Designing a minibinder for an integron-associated effector binding protein

The target is an Actinomycetes protein containing an integron-associated effector binding domain, and the sequence here may cover just one domain. Its binding site combines helices, strands and a loop, mixing hydrophobic and charged side chains.

Target sequence: MKVTERAALTVTGIEVVAGFGDLRTAVPAAWTMLFSRCSELPAPQDGVFVEMSTELGKGRYREVVGVAVEGNAYTPQGMRTVRFPAGRFLHHRHEGQVKDITLGFEAMYAWAAETGLRLGPRKVDVGYRLDSLDGPHDLFIDIVE

Starting binder, 63 residues: HKFSEEEREKIKKMLLYLILKAIGQYGEPDEKKLRKIQKLVMTKEDIDELFREVEEYLKEMAQ

Modelled complex:
């Protein structure tokens, strides 16, 4: 666990907005759509796909799955390009199985509580790689000051 | 970006992993449905047909 600064991150991909109970199907459907339309996107930077989750309140979430893009990349029809501003993030490198990424985020919240750090609503998961499914994921949660 | 044959196999595995992650993160596992999607991913050769069948599977789960 450490606090780190990141440059702004721009992601183009599929966005879904749903309540928690609907994410079980909405998020995998978004990934399926992304892969089916991957020919419309630039090659993923470093071969990595990215997922962002934003808590909107009242049990609702915004999920974006996609690829990091440079500058003013074209946004295909039915996709979104979302900018995550530069700032301070809590960073955790998850080296376990993909199914346990939620436990990684839970550990980040616990660590922040112990150290008096306030965390915001945005989470970023960087590490979905076609050539290394069990490779590490870099998990980020924004810091509120 | 068109997928090579090797990349298509990796996408199938990634998609299965993402489905498993979503089931574990947002809901309770259904072992019968899980075995069904695992078999589909492991045996379907045509990736465009796989995407269509996965979308149908997910729509059925949502209802």
């Amino acid at each position: 666990m450490k606090v780190t600064e990141r440059a702004a991150l721009t992601v183009t991909g599929i966005e879904v907005v749903a309540g928690f109970g609907d994410l079980r199907t909405a998020v995998p459907a978004a990934w399926t759509m992304l892969f089916s339309r991957c020919s419309e996107l630039p090659a993923p930077q470093d071969g990595v796909f990215v997922e962002m989750s934003t808590e909107l309140g009242k049990g609702r979430y915004r999920e974006v799955v996609g690829v990091a893009v440079e500058g003013n990349a074209y946004t295909p029809q039915g996709m979104r390009t979302v900018r995550f501003p530069a700032g301070r993030f809590l960073h955790h490198r998850h080296e376990g199985q993909v199914k346990d990424i939620t436990l990684g985020f839970e550990a980040m919240y616990a660590w922040a509580a112990e150290t008096g750090l306030r965390l915001g609503p945005r989470k970023v998961d960087v590490g979905y790689r076609l050539d290394s499914l069990d490779g590490p994921h870099d998990l980020f949660i924004d810091i509120v000051e | 970006h068109k997928f090579s044959e090797e990349e298509r196999e990796k996408i199938k595995k990634m998609l299965l992993y993402l489905i498993l992650k979503a089931i574990g993160q947002y809901g309770e596992p259904d072992e019968k449905k899980l075995r069904k999607i695992q078999k589909l991913v492991m045996t379907k050769e045509d990736i465009d047909e796989l995407f269509r069948e996965v979308e149908e599977y997910l729509k059925e789960m949502a209802q």

All structures and binding changes described here are computational predictions, not experimental observations.

The first mutant carries p.Leu18Ile in the binder's first helix, where leucine rests against the target's Trp31, Phe35 and Tyr128. Is it predicted to bind more strongly or more weakly than the starting design? Much more strongly, and it becomes the running best. Isoleucine keeps the same aromatic partners, while binder Phe3 reaches target Phe35, and binder Glu7 and Lys10 add contacts with target Leu130. Branching nearer the backbone may seat the helix better.

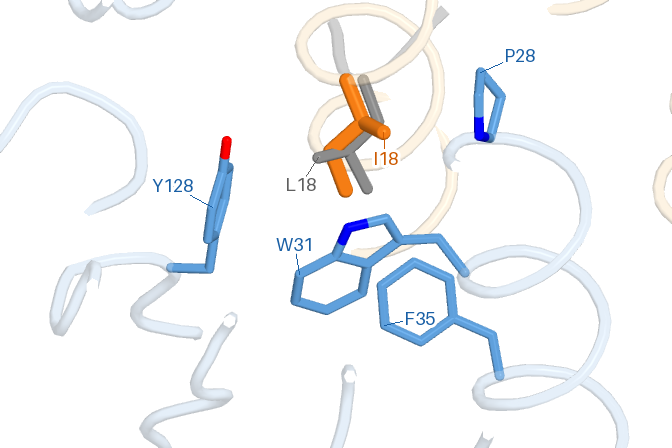
The p.Leu18Ile site, with the old side chain gray, the new one orange, and target Pro28, Trp31, Phe35 and Tyr128 blue. In every panel, a dashed line is a polar contact in that particular model; the text follows the consensus of the predictions, so the two can differ.

In the binder's third helix, Phe51 lies against target Thr32, Phe35 and Ser36. Which way does p.Phe51Tyr move predicted binding? Downward, so phenylalanine stays. Tyrosine meets the same residues, but binder Phe3 loses target Phe35. The added hydroxyl may be awkward to accommodate beside this hydrophobic patch.

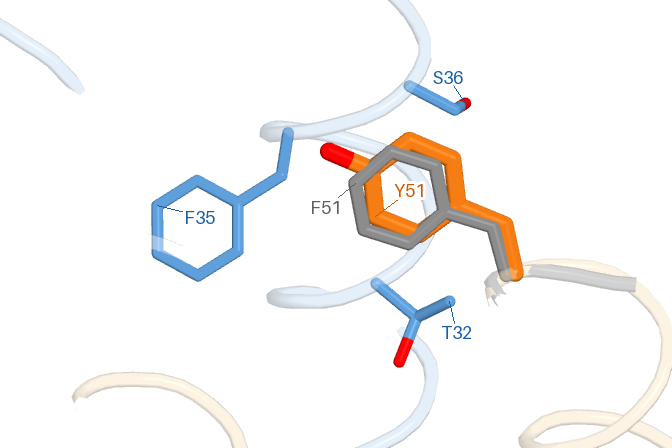
The p.Phe51Tyr replacement with target Thr32, Phe35 and Ser36.

Binder Glu28 sits in a loop without any lasting hold on the target. Does p.Glu28Leu gain or lose modelled affinity? It loses a great deal and is set aside. Leucine finds no steady partner either, and binder Lys21 actually gains salt bridges to target Glu51 and Asp125. The contacts do not explain this loss.

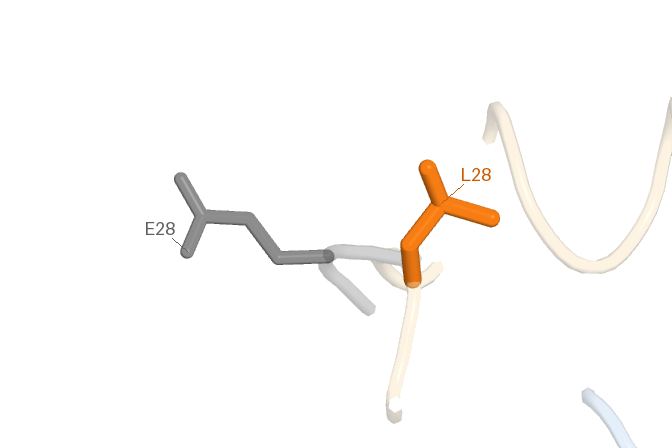
The p.Glu28Leu replacement, with no target residue near enough to draw.

The replacement p.Phe51Gln puts a polar amide where the binder's ring meets target Thr32, Phe35 and Ser36. Is predicted binding impaired? Yes, severely. Glutamine touches target Thr32 and Met33 but gives up Phe35 and Ser36, and binder Ile11 loses target Phe49. Lost aromatic packing is a likely cause.

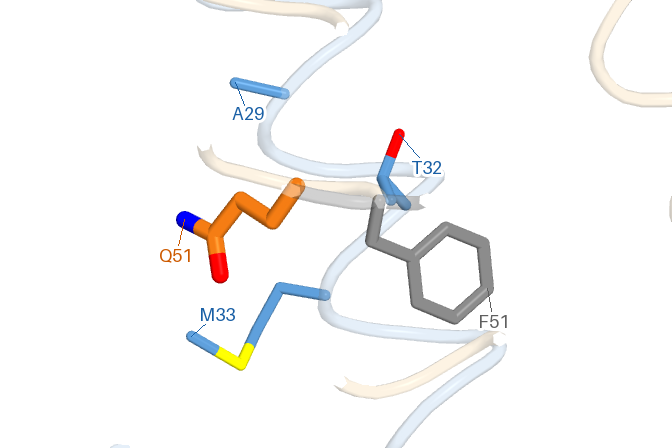
The p.Phe51Gln replacement with target Ala29, Thr32 and Met33, the old binder overlaid on the new pose.

Met14, in the binder's first helix, nestles among target Phe35, Phe49, Tyr128, Arg129, Leu130 and Leu133. Is p.Met14Tyr a gain, a loss or neutral for computed binding? A large loss. Tyrosine adds a hydrogen bond to the backbone of target Arg129 but misses Phe49, and binder Lys10 loses its hydrogen bond to target Leu130. Flexible methionine probably fits this crowded spot better than a rigid ring.

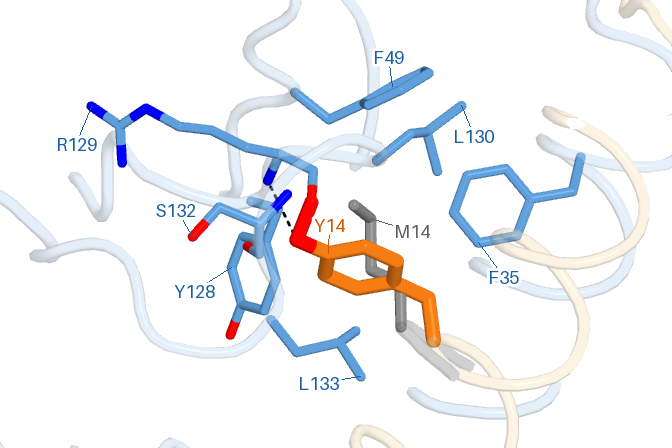
The p.Met14Tyr replacement with target residues including Phe35, Phe49, Tyr128, Arg129 and Leu130.

The next mutant combines p.Gln25Phe and p.Phe51Tyr. In the binder's first helix, Gln25 hydrogen-bonds to target Thr102, while binder Phe51 meets target Thr32, Phe35 and Ser36. How does the pair change affinity? It is predicted to lower it sharply. The new Phe25 touches target Phe20 and Thr102 without the hydrogen bond, and the new Tyr51 keeps its predecessor's partners. Tyrosine alone costs less, so p.Gln25Phe seems to add a penalty, at least in this combination.

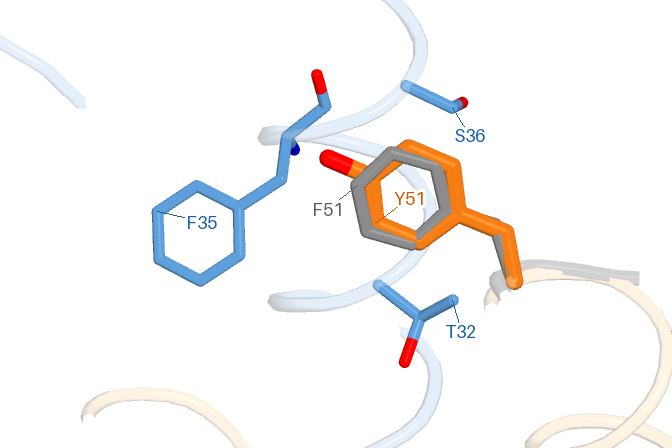
The double mutant's p.Phe51Tyr replacement with target Thr32, Phe35 and Ser36.

With p.Phe51His, a smaller, more polar ring replaces the one facing target Thr32, Phe35 and Ser36. Is this a stronger or weaker binder than the running best? Far weaker, the model predicts. Like glutamine, histidine contacts target Thr32 and Met33 and loses Phe35 and Ser36. Aromatic character alone seems insufficient without phenylalanine's size and hydrophobicity.

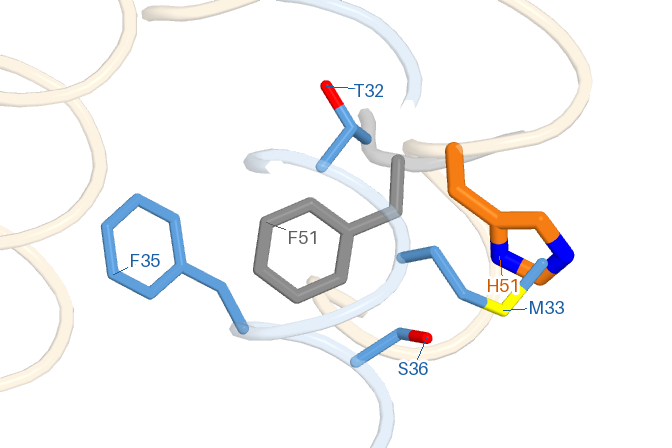
The p.Phe51His replacement with target Thr32, Met33, Phe35 and Ser36.

Phe3, in the binder's opening loop, leans on target Phe35, Cys38 and Phe49. In which direction does p.Phe3Asn send computed binding? Steeply downward. Asparagine only grazes target Cys38 and Ser39, and binder His1 loses its backbone hydrogen bonds to target Cys38 and Leu41. The ring probably anchors this end of the binder on hydrophobic surface.

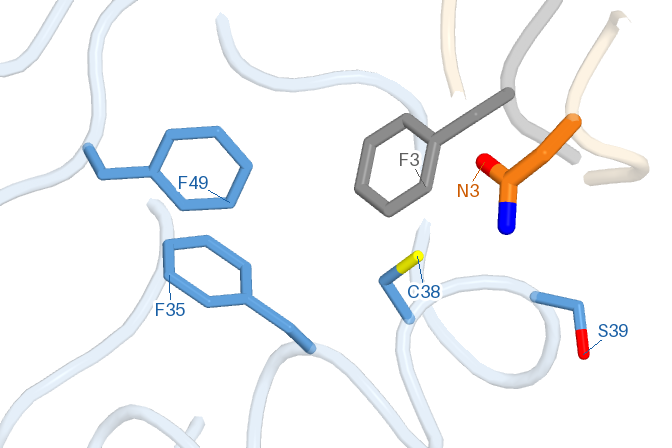
The p.Phe3Asn replacement with target Phe35, Cys38, Ser39 and Phe49.

Gln38, in the binder's second helix, has no consistent partner on the target. Does p.Gln38Met gain or lose predicted affinity? It gains, and joins p.Leu18Ile in the running best. Methionine reaches target Thr32, binder Leu15 meets target Trp31, and binder Lys21 bonds with target Glu51 and Tyr128, although binder His1 loses backbone hydrogen bonds. A nonpolar chain may help the second helix settle against the target.

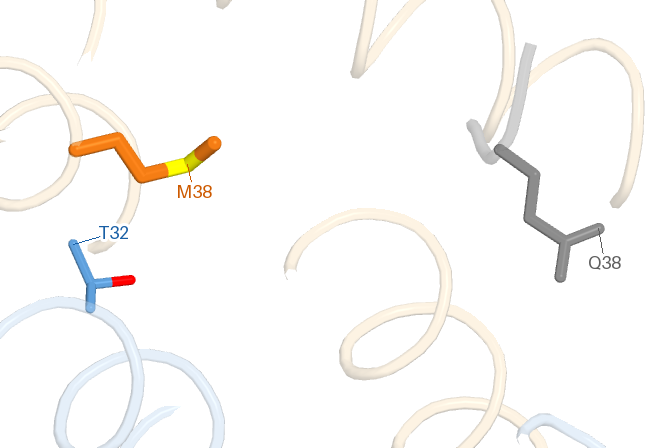
The p.Gln38Met replacement with target Thr32, the old binder overlaid on the new pose.

In this running best, the binder's loop residue Glu28 brushes target Arg24. Does p.Glu28Leu impair predicted binding here? No, it is roughly preserved, and the running best stands. Leucine makes a hydrogen bond to target Arg24 through its backbone, which requires no particular side chain. The contrast with the earlier attempt shows that a replacement's effect can depend on the surrounding design.

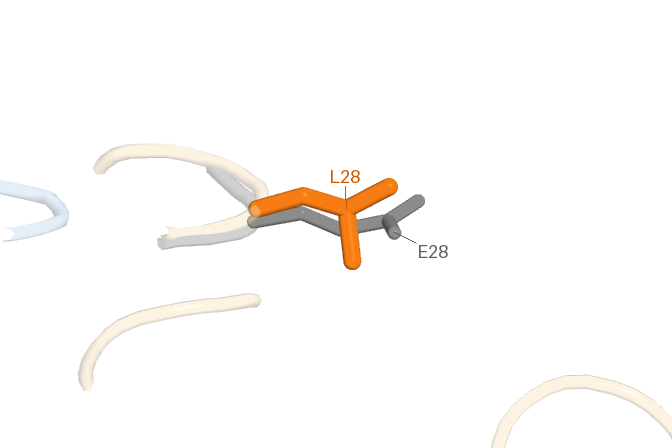
The p.Glu28Leu replacement, with no target residue within drawing range.

Another mutant pairs p.Tyr17Ala with p.Leu20Met in the binder's first helix. The tyrosine contacts target Val98 and Leu133, while the leucine just reaches target Lys99. Is the pair a gain, a loss or neutral for modelled binding? A gain, and both are carried forward. Alanine retains target Val98, methionine lies more fully against target Lys99, and binder Leu34 picks up target Thr25. Less bulk at one position and more reach at the other may improve the fit, but neither replacement can be credited alone.

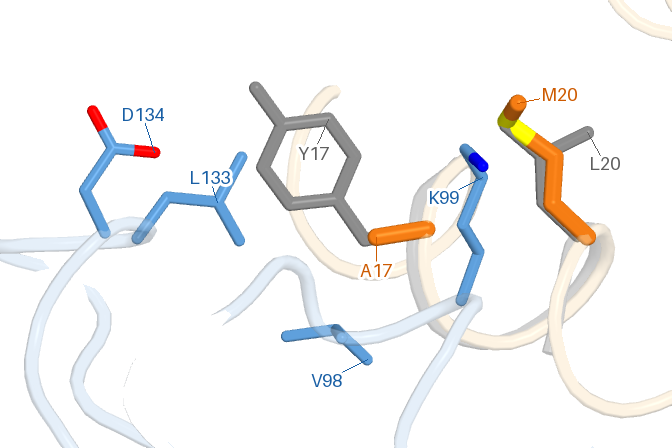
The p.Tyr17Ala and p.Leu20Met replacements with target Val98, Lys99, Leu133 and Asp134.

Binder Met38 now only skims target Thr32. How does p.Met38His change expected affinity? It lowers it greatly, so methionine stays. Histidine holds no steady contact, the binder shifts position, and binder Lys10 loses both target Leu130 and its salt bridge to target Asp131. This position may influence how the whole binder sits more than its light contact suggests.

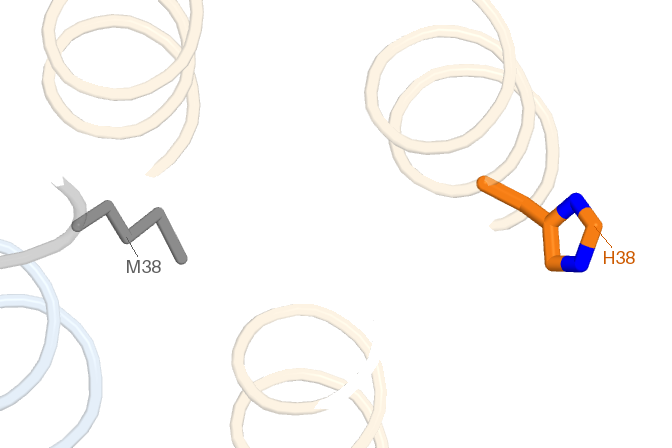
The p.Met38His replacement, with the old binder overlaid on the new pose and no target residue near enough to draw.

Binder Gln25 rests against target Thr102. Is the p.Gln25Ile mutant predicted to bind more strongly or more weakly than the running best? Neither, it is about on par and is not kept. Isoleucine retains target Thr102 and adds Phe20, but the extra hydrophobic contact apparently offers little.

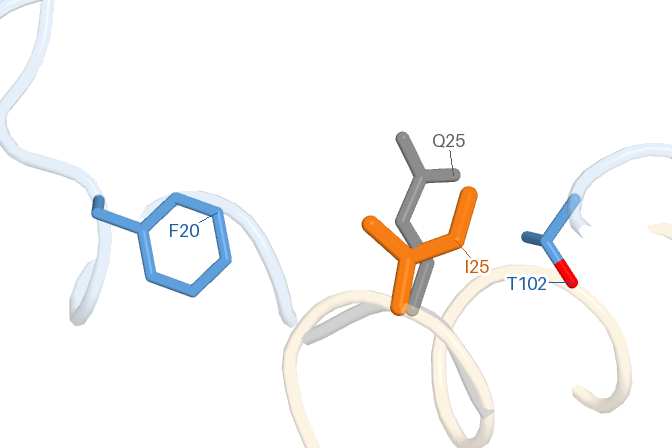
The p.Gln25Ile replacement with target Phe20 and Thr102.

At the binder's tip, His1 now has no stable target contact. Which way does p.His1Asn move computed binding? Neither way appreciably, so histidine remains. Asparagine makes only glancing contact with target Ser39, probably too little to matter.

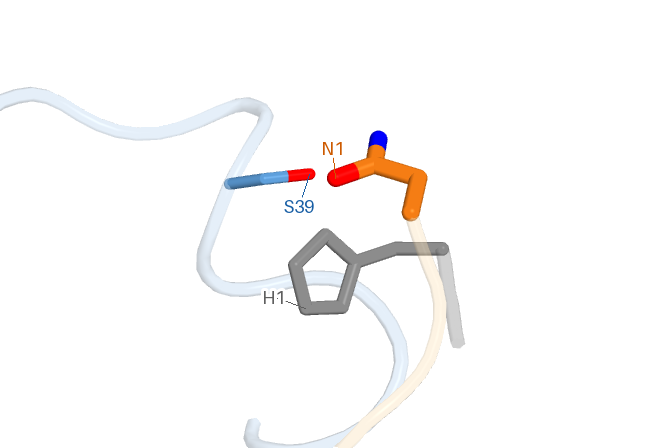
The p.His1Asn replacement with target Ser39.

Ile37, in the binder's second helix, sits against target Ala29 and Thr32. Does p.Ile37His gain or lose predicted affinity? Neither, and isoleucine stays. Histidine keeps both partners, although binder Val41 loses target Thr32. These small target side chains may leave room for either shape.

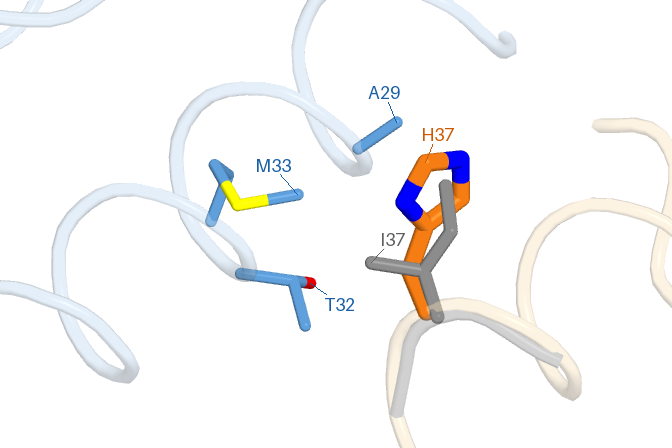
The p.Ile37His replacement with target Ala29, Thr32 and Met33.

Ile11, in the binder's first helix, contacts target Phe35 and Leu130. Is modelled binding impaired by p.Ile11Arg? No, it is about the same, and the running best is unchanged. Arginine keeps both contacts and hydrogen-bonds to the backbone of target Phe35. Its hydrocarbon stem probably stands in for isoleucine while its charged tip finds a polar partner.

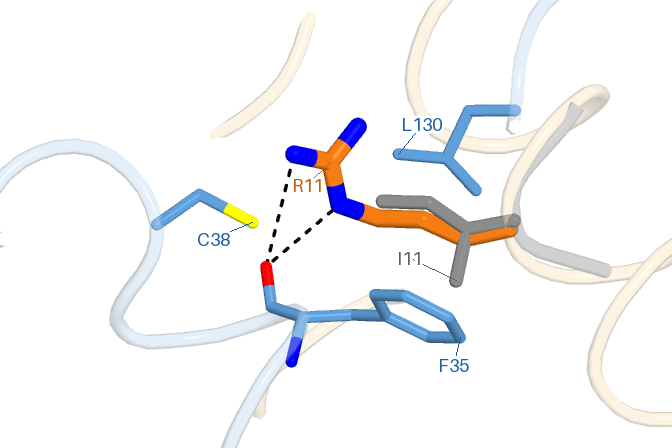
The p.Ile11Arg replacement with target Phe35, Cys38 and Leu130.

The best design overall carries p.Tyr17Ala, p.Leu18Ile, p.Leu20Met and p.Gln38Met. It is predicted to bind far better than the starting design, with a confidently modelled interface.

Final sequence: HKFSEEEREKIKKMLLAIIMKAIGQYGEPDEKKLRKIMKLVMTKEDIDELFREVEEYLKEMAQ

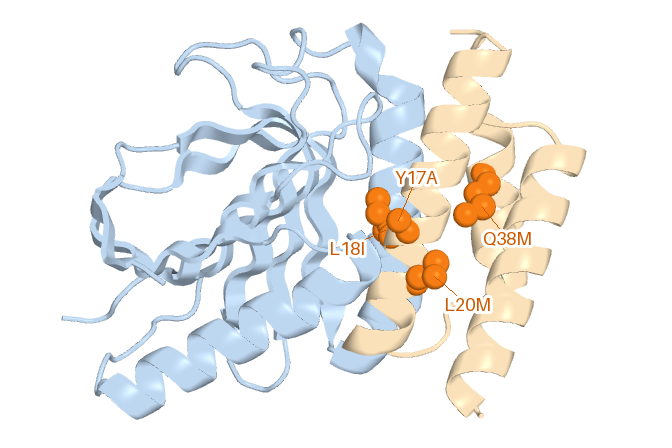
The whole final complex, with the target pale blue, the binder pale orange, and side chains that differ from the start as orange spheres.

The predictions favor a binder whose first helix presents aliphatic side chains to the target's Trp31, Phe35, Tyr128 and Leu130, notably isoleucine at 18 and flexible methionine at 14. They also favor alanine at 17 together with methionine at 20, facing target Val98 and Lys99, and methionine at 38. Binder Lys10 and Lys21 supply salt bridges to target Asp131 and Glu51, though neither lysine is tested by replacement.

Phenylalanine is preferred at binder positions 3 and 51. The evidence for 51 comes from an earlier running best, however: in the final complex, the binder's second helix covers target Thr32, Phe35 and Ser36 instead. Binder positions 1, 11, 25 and 37 tolerate asparagine, arginine, isoleucine and histidine, respectively. The predictions argue against polar substitutes for the two phenylalanines, tyrosine at 14, histidine at 38, and phenylalanine at 25 alongside tyrosine at 51, while leucine at 28 is neutral at best.